Researcher: The target is a bacterial L-rhamnose mutarotase, and the binder is a nanobody.

Target sequence: MTKRYTMALDLKDDPTLIAEYEKFHQAVWPEIQKSIKDAGIEVMEIYRWENRLFMIMETTEDFSFEKKAAMDAANPKVREWEDLMWTYQQGLPGVPEGEKWQVMNKIFEL

Starting nanobody: EVQLVESGGGLVQAGGSLRLSCVASGITLSSNNLAWYRQPPGNERDWVATIFREYTLYADSVKGRFTVSRDNAKNTLYLQMNSLEPEDTATYYCWDTTNRIWGQGTLVTVSS

Here is the predicted structure of the unmutated complex.
């Protein structure tokens, strides 16, 4: 059985930065793709509307954000990628500084 | 005062080479996310290349011909342009993505 998460984050509201962000996602570093798979993430899709990002993840049943965070902290390539991405990203309004992707609540299911 | 100043532009024949420099003052470039852009006459600015630490990325139109690099001791970003074509004619700008600062530009003209 898989788990599904939806998350939101913003990009800095600058067309130049948004375009550069998208270019990096056309050729995501292989080490980053491997780290995502190793954490038990089987599907990851990122969508953009204006400067707002929306991510869908589907994961293995034993996935946890805590385990992924520990794996990421031990991986220099993930830290380099996250530092690069942060030059483009910004936190959602009202979110504490330094927090990135926020897990969204499901408010309806048909 | 924070400034990025490009230099090294000029007139060059097709097939030639130029090296552009972008010297920063008031900030340190060492780990910043940096890029080169160019604006052909009468057109919008186009992304050319990005450098972040040891990673580089190039536009398809310049890949294999242009090389972006950085000299931290001189606080300078470089663009080595080889095998220049008339389509490379543009004003070239350095861009500090981290601080959102543009340079003033340097004109490159490639004659056939």
């Amino acid at each position: 059985m898989t788990k599904r998460y939806t998350m939101a984050l913003d990009l800095k509201d600058d067309p130049t930065l948004i375009a550069e962000y998208e270019k990096f996602h056309q050729a995501v570093w292989p080490e980053i793709q491997k780290s995502i798979k190793d954490a038990g993430i089987e599907v990851m899709e990122i969508y953009r509307w204006e400067n707002r990002l929306f991510m869908i993840m589907e994961t293995t049943e034993d996935f946890s954000f805590e385990k992924k965070a520990a794996m990421d902290a031990a991986n220099p390539k993930v830290r380099e990628w996250e530092d690069l991405m942060w030059t483009y990203q910004q936190g959602l309004p009202g979110v504490p500084e330094g927090e990135k992707w926020q897990v969204m609540n499901k408010i309806f299911e048909l | 005062e924070v400034q990025l100043v490009e230099s090294g532009g000029g007139l060059v024949q097709a097939g030639g080479s130029l090296r552009l420099s972008c010297v920063a003052s008031g900030i340190t470039l060492s780990s910043n996310n940096l890029a080169w852009y160019r604006q052909p006459p009468g057109n919008e600015r186009d992304w050319v290349a990005t450098i972040f630490r040891e990673y580089t990325l190039y536009a398809d139109s310049v890949k294999g011909r242009f090389t972006v690099s950085r000299d931290n001791a001189k606080n300078t970003l470089y663009l080595q342009m080889n095998s220049l074509e008339p389509e490379d004619t543009a004003t070239y700008y350095c861009w500090d993505t981290t601080n959102r600062i543009w340079g003033q530009g340097t004109l490159v003209t490639v004659s056939s």

Where do they meet?

Modeller: On a mostly helical target surface, where L17, F24, W29, L84 and Y88 lie among charged residues such as E20, K23, K77 and E80. All structures and effects here come from computed predictions of the interface, not measurements. Numbering runs sequentially along each chain, without an antibody scheme. Each design is compared with the best so far, the template.

Researcher: Take nanobody swaps L57I and N99T. L57, in CDR2, rests against target F24; N99, in CDR3, has no regular partner.

Modeller: That design comes out behind in the prediction. I57 still meets F24 and T99 remains unengaged, so the contacts don't explain the drop.

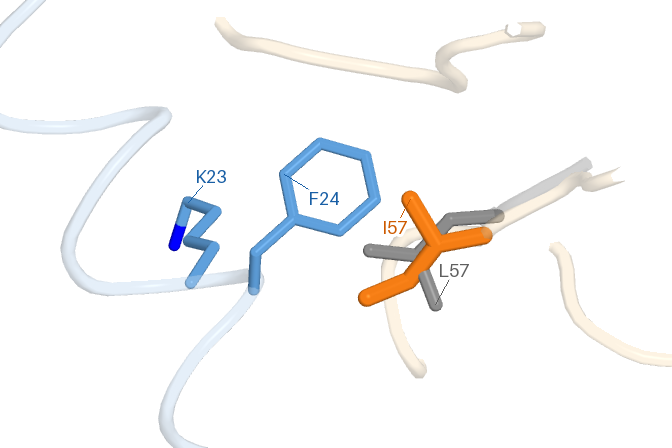
L57I beside target K23 and F24, with the old side chain gray, the new orange and target residues blue. Here and below, any dashes link polar atoms that lie close in one sampled model; the description keeps to bonds found in a majority of the models.

Researcher: What about F52R, R53N and Y55F in CDR2? F52 touches target D83 and L84, R53 forms a salt bridge with D83, and Y55 meets W29 while hydrogen-bonding to K77 and E80.

Modeller: The modelled interface deteriorates sharply, leaving no reliable placement. Putting charge against a leucine while removing polar bonds could be responsible.

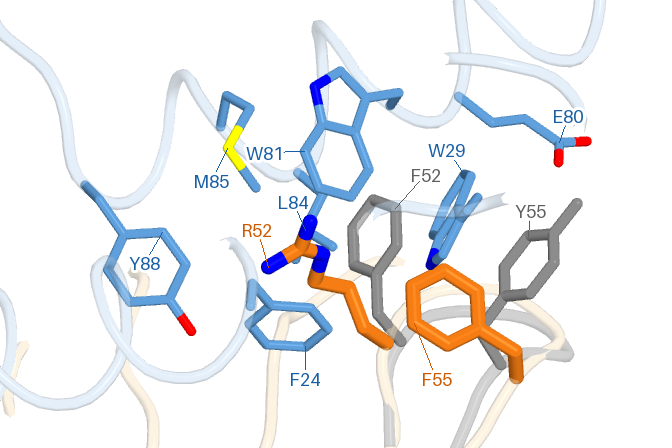
Y55F and F52R near target W29, E80 and L84.

Researcher: And N33V, T50R and Y55N? N33, in CDR1, touches target L84 and hydrogen-bonds to T87 and Y88. T50, in CDR2, meets target F24, and Y55 leans on W29.

Modeller: Binding is much less likely, by the model, and the new contacts are uncertain. Valine's side chain cannot hydrogen-bond and arginine may crowd F24, though neither effect is isolated.

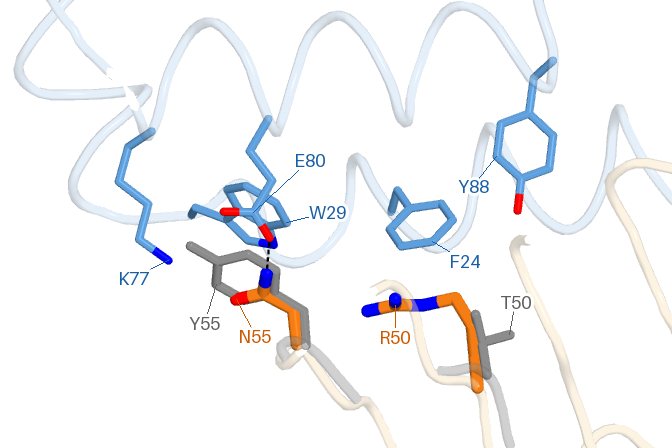
Y55N and T50R near target F24, W29 and K77.

Researcher: Suppose N33D charges that hydrogen-bonding position, together with T97R. In CDR3, T97 touches target L17 and Y88 and hydrogen-bonds to E20.

Modeller: This falls far behind in the prediction, with no dependable arrangement. Aspartate lacks asparagine's hydrogen-bond donor, and arginine may be too long despite complementing E20's charge.

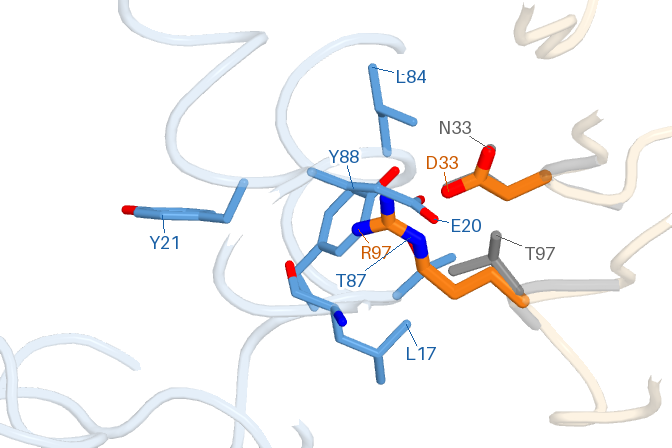
T97R and N33D near target E20, T87 and Y88.

Researcher: How about N33Y, F52Y and L57V? The first two positions share target L84, and the third contacts F24.

Modeller: By the model, it is far less likely to bind and finds no convincing fit. Two tyrosines might overcrowd the surface around L84.

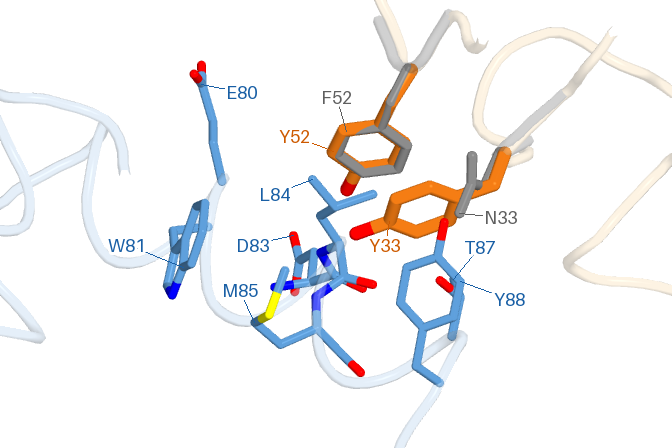
N33Y and F52Y around target L84, T87 and Y88.

Researcher: Within CDR3, what of T97H, T98N and N99S? T97 bonds to target E20, T98 grazes T87, and N99 is free.

Modeller: The prediction is about level, so the template stays. H97 keeps threonine's contacts and adds target T87. Elsewhere, binder W47 gains target E20 and binder F52 gains W29 and E80, but target D83 loses its contacts, including the salt bridge. Gains and losses may cancel.

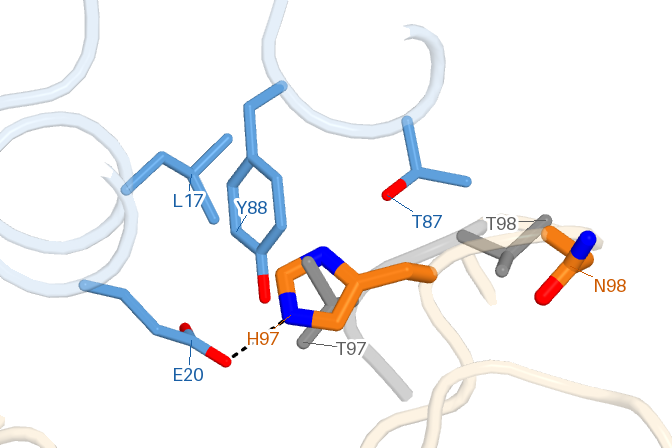
T97H and T98N near target E20, T87 and Y88.

Researcher: Consider N33I, L57W and R100Y. N33 bonds to target T87 and Y88, and L57 meets F24. R100, in CDR3, touches target L17 and the similarly positive K12.

Modeller: The modelled interface deteriorates badly, and its geometry is unresolved. Lost hydrogen bonds or tryptophan's bulk may outweigh any relief from repulsion.

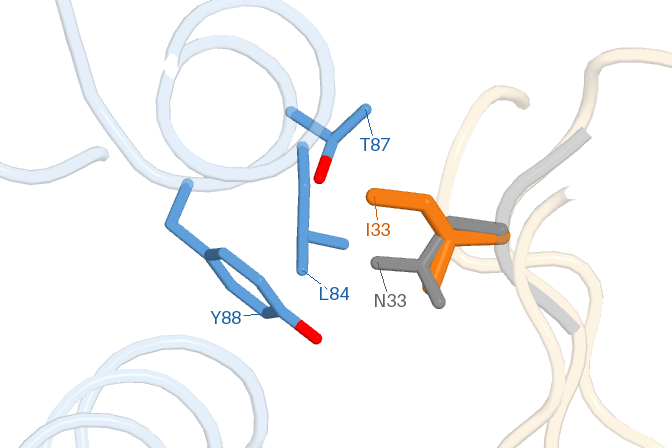
N33I beside target L84, T87 and Y88.

Researcher: What if L57I, T97H and N99T come together? The old residues contact target F24, the patch around E20, and nothing consistently, respectively.

Modeller: This comes out ahead in the prediction, and all three swaps enter the template. I57 spans target E20, K23 and F24; H97 bonds to E20 and lies against T87 and Y88. Binder W47 and T50 also gain E20, while F52 gains target W29 and, like R53, leaves D83.

Since L57I and N99T fell behind without it, histidine makes the difference here, perhaps by combining a hydrogen bond with a ring's packing surface. Its earlier level result suggests that context matters.

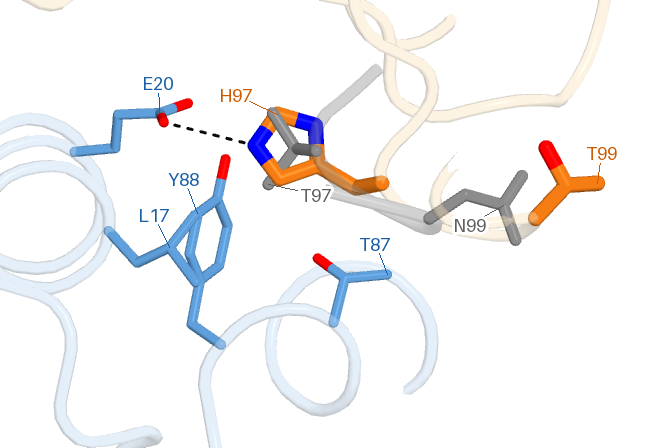
T97H and N99T with target L17, E20, T87 and Y88.

Researcher: From that template, what do F52A and Y55W do? F52 now touches target W29, E80 and L84; Y55 meets W29 and bonds to K77.

Modeller: They make binding far less likely, by the model, with no trustworthy orientation. Alanine probably leaves a hollow, and tryptophan lacks tyrosine's hydroxyl.

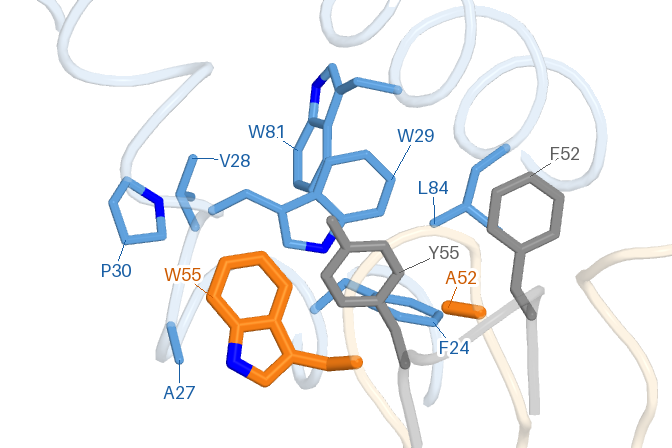
Y55W and F52A near target F24, W29 and L84.

Researcher: And F52I with R100M, replacing the ring against target W29 and the charge near target K12?

Modeller: The design lands well behind in the prediction, without a clear docking position. Branched isoleucine may fit poorly where a flat ring sat, although methionine could contribute.

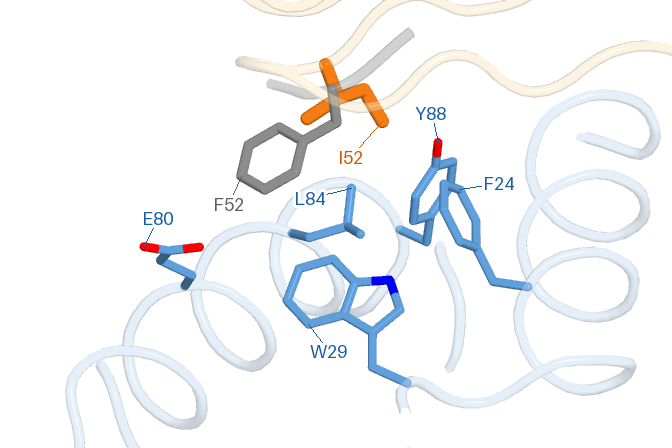
F52I among target W29, E80 and L84.

Researcher: What about I57Q, H97I and T99N? I57 and H97 both engage target E20 and nearby aromatics; T99 has no lasting contact.

Modeller: There is a large deterioration in the modelled interface, and no reliable contacts emerge. Isoleucine cannot supply histidine's bond to E20, and glutamine may suit target F24 poorly.

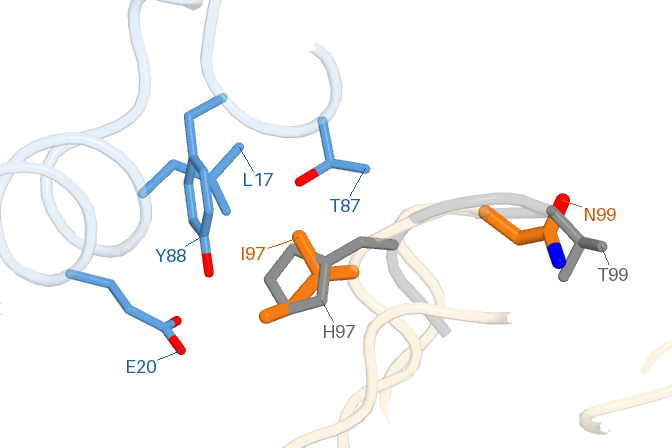
H97I and T99N with target E20, T87 and Y88.

Researcher: In CDR2, E54 forms a salt bridge with target K77 but sits near negative E80, and Y58 brushes target K23. How do E54Y and Y58K fare?

Modeller: They come out far behind in the prediction, with placement uncertain. Losing the salt bridge and bringing lysine near K23 could both hurt.

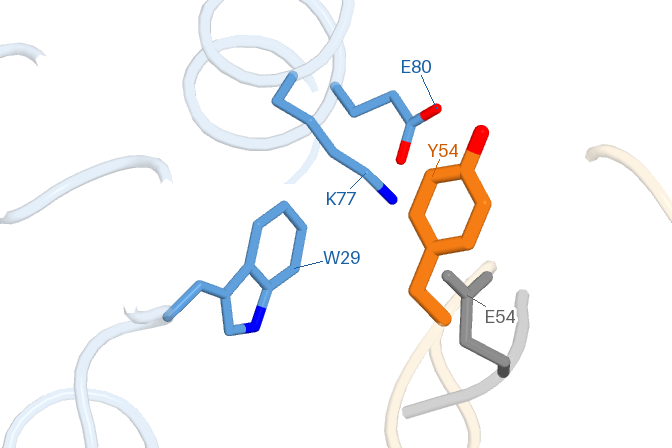
E54Y near target W29, K77 and E80.

Researcher: And T98N with R100F? T98 has no steady partner in this template, and R100 remains near target K12.

Modeller: That design is more likely to bind, by the model, and becomes the template. N98 only skims target T87, as F100 does K12. Removing charge repulsion is a plausible reason, but neither swap is tested alone.

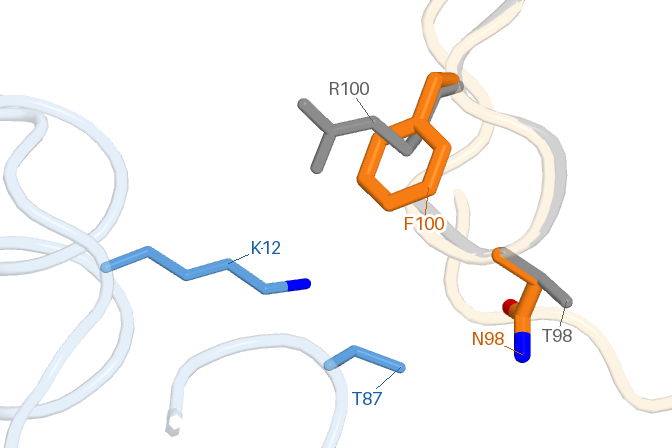
R100F and T98N near target K12 and T87.

Researcher: What of N33R and F52H? N33 still bonds to target T87 and Y88, and F52 lies against W29, E80 and L84.

Modeller: The modelled interface deteriorates steeply, with no settled fit. Arginine may be too large, and histidine too polar for that hydrophobic patch.

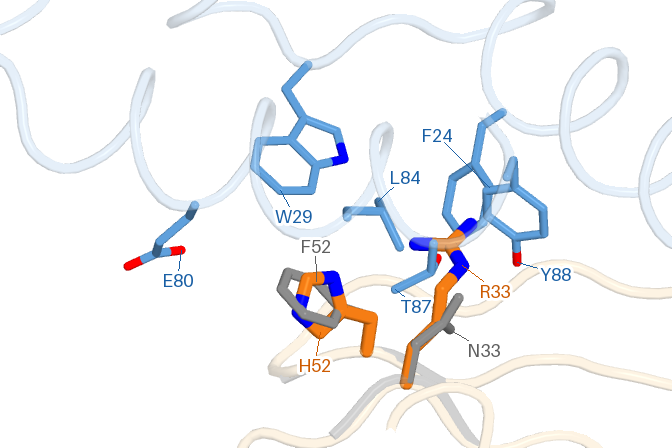
N33R and F52H near target W29, L84 and Y88.

Researcher: Take R53Y, Y55L and Y58G. R53 now pairs with target E80, Y55 meets W29 and K77, and Y58 grazes K23.

Modeller: Binding becomes much less likely, by the model, and the pose is doubtful. Removing a salt bridge and a hydrogen bond probably costs, and glycine may loosen the backbone.

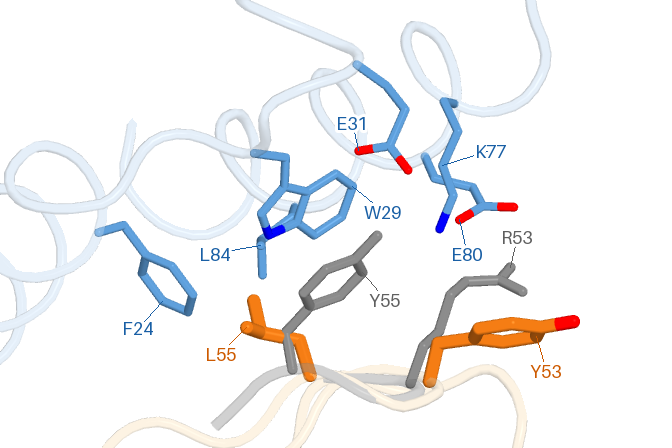
Y55L and R53Y near target W29, K77 and E80.

Researcher: How about E54K and I57V? E54 pairs with target K77, while I57 covers E20, K23 and F24.

Modeller: The prediction puts this far behind, without a credible placement. Lysine could repel K77, and valine may cover too little surface.

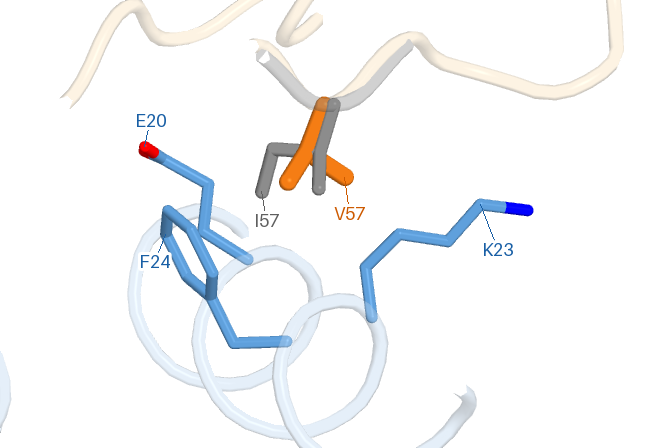
I57V beside target E20, K23 and F24.

Researcher: Which design is best overall?

Modeller: The one carrying L57I, T97H, T98N, N99T and R100F. It comes out far ahead of the start in the prediction, with moderate confidence in its interface.

Its sequence: EVQLVESGGGLVQAGGSLRLSCVASGITLSSNNLAWYRQPPGNERDWVATIFREYTIYADSVKGRFTVSRDNAKNTLYLQMNSLEPEDTATYYCWDHNTFIWGQGTLVTVSS

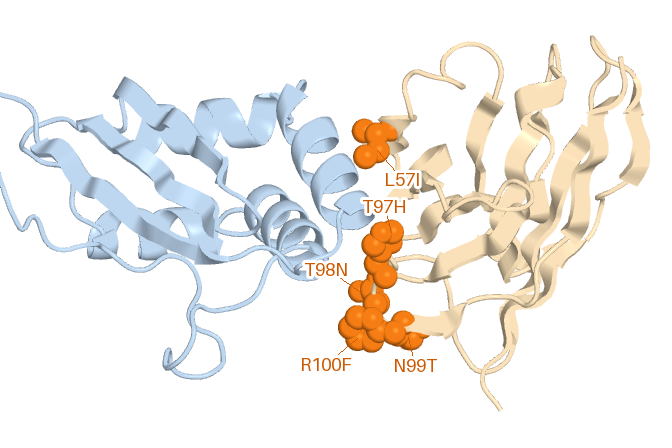
The final complex, with the target pale blue, the binder pale orange and changed side chains as orange spheres.

Researcher: What does this target want from a binder?

Modeller: The predictions favor hydrogen-bond donors around target E20, supplied by binder Y37, T50 and H97, with W47 and I57 packing alongside. They favor a small amide at binder 33 for target T87 and Y88, and aromatic F52 and Y55 against target W29. Binder R53, E54 and D60 offer opposite charges to target E80, K77 and K23, respectively, while an uncharged residue at binder 100 appears preferable near target K12.

The predictions argue against replacing binder N33, altering the CDR2 rings or breaking those charge pairs. Those swaps always come in groups, so the warning is firmer for the combinations than for any single position.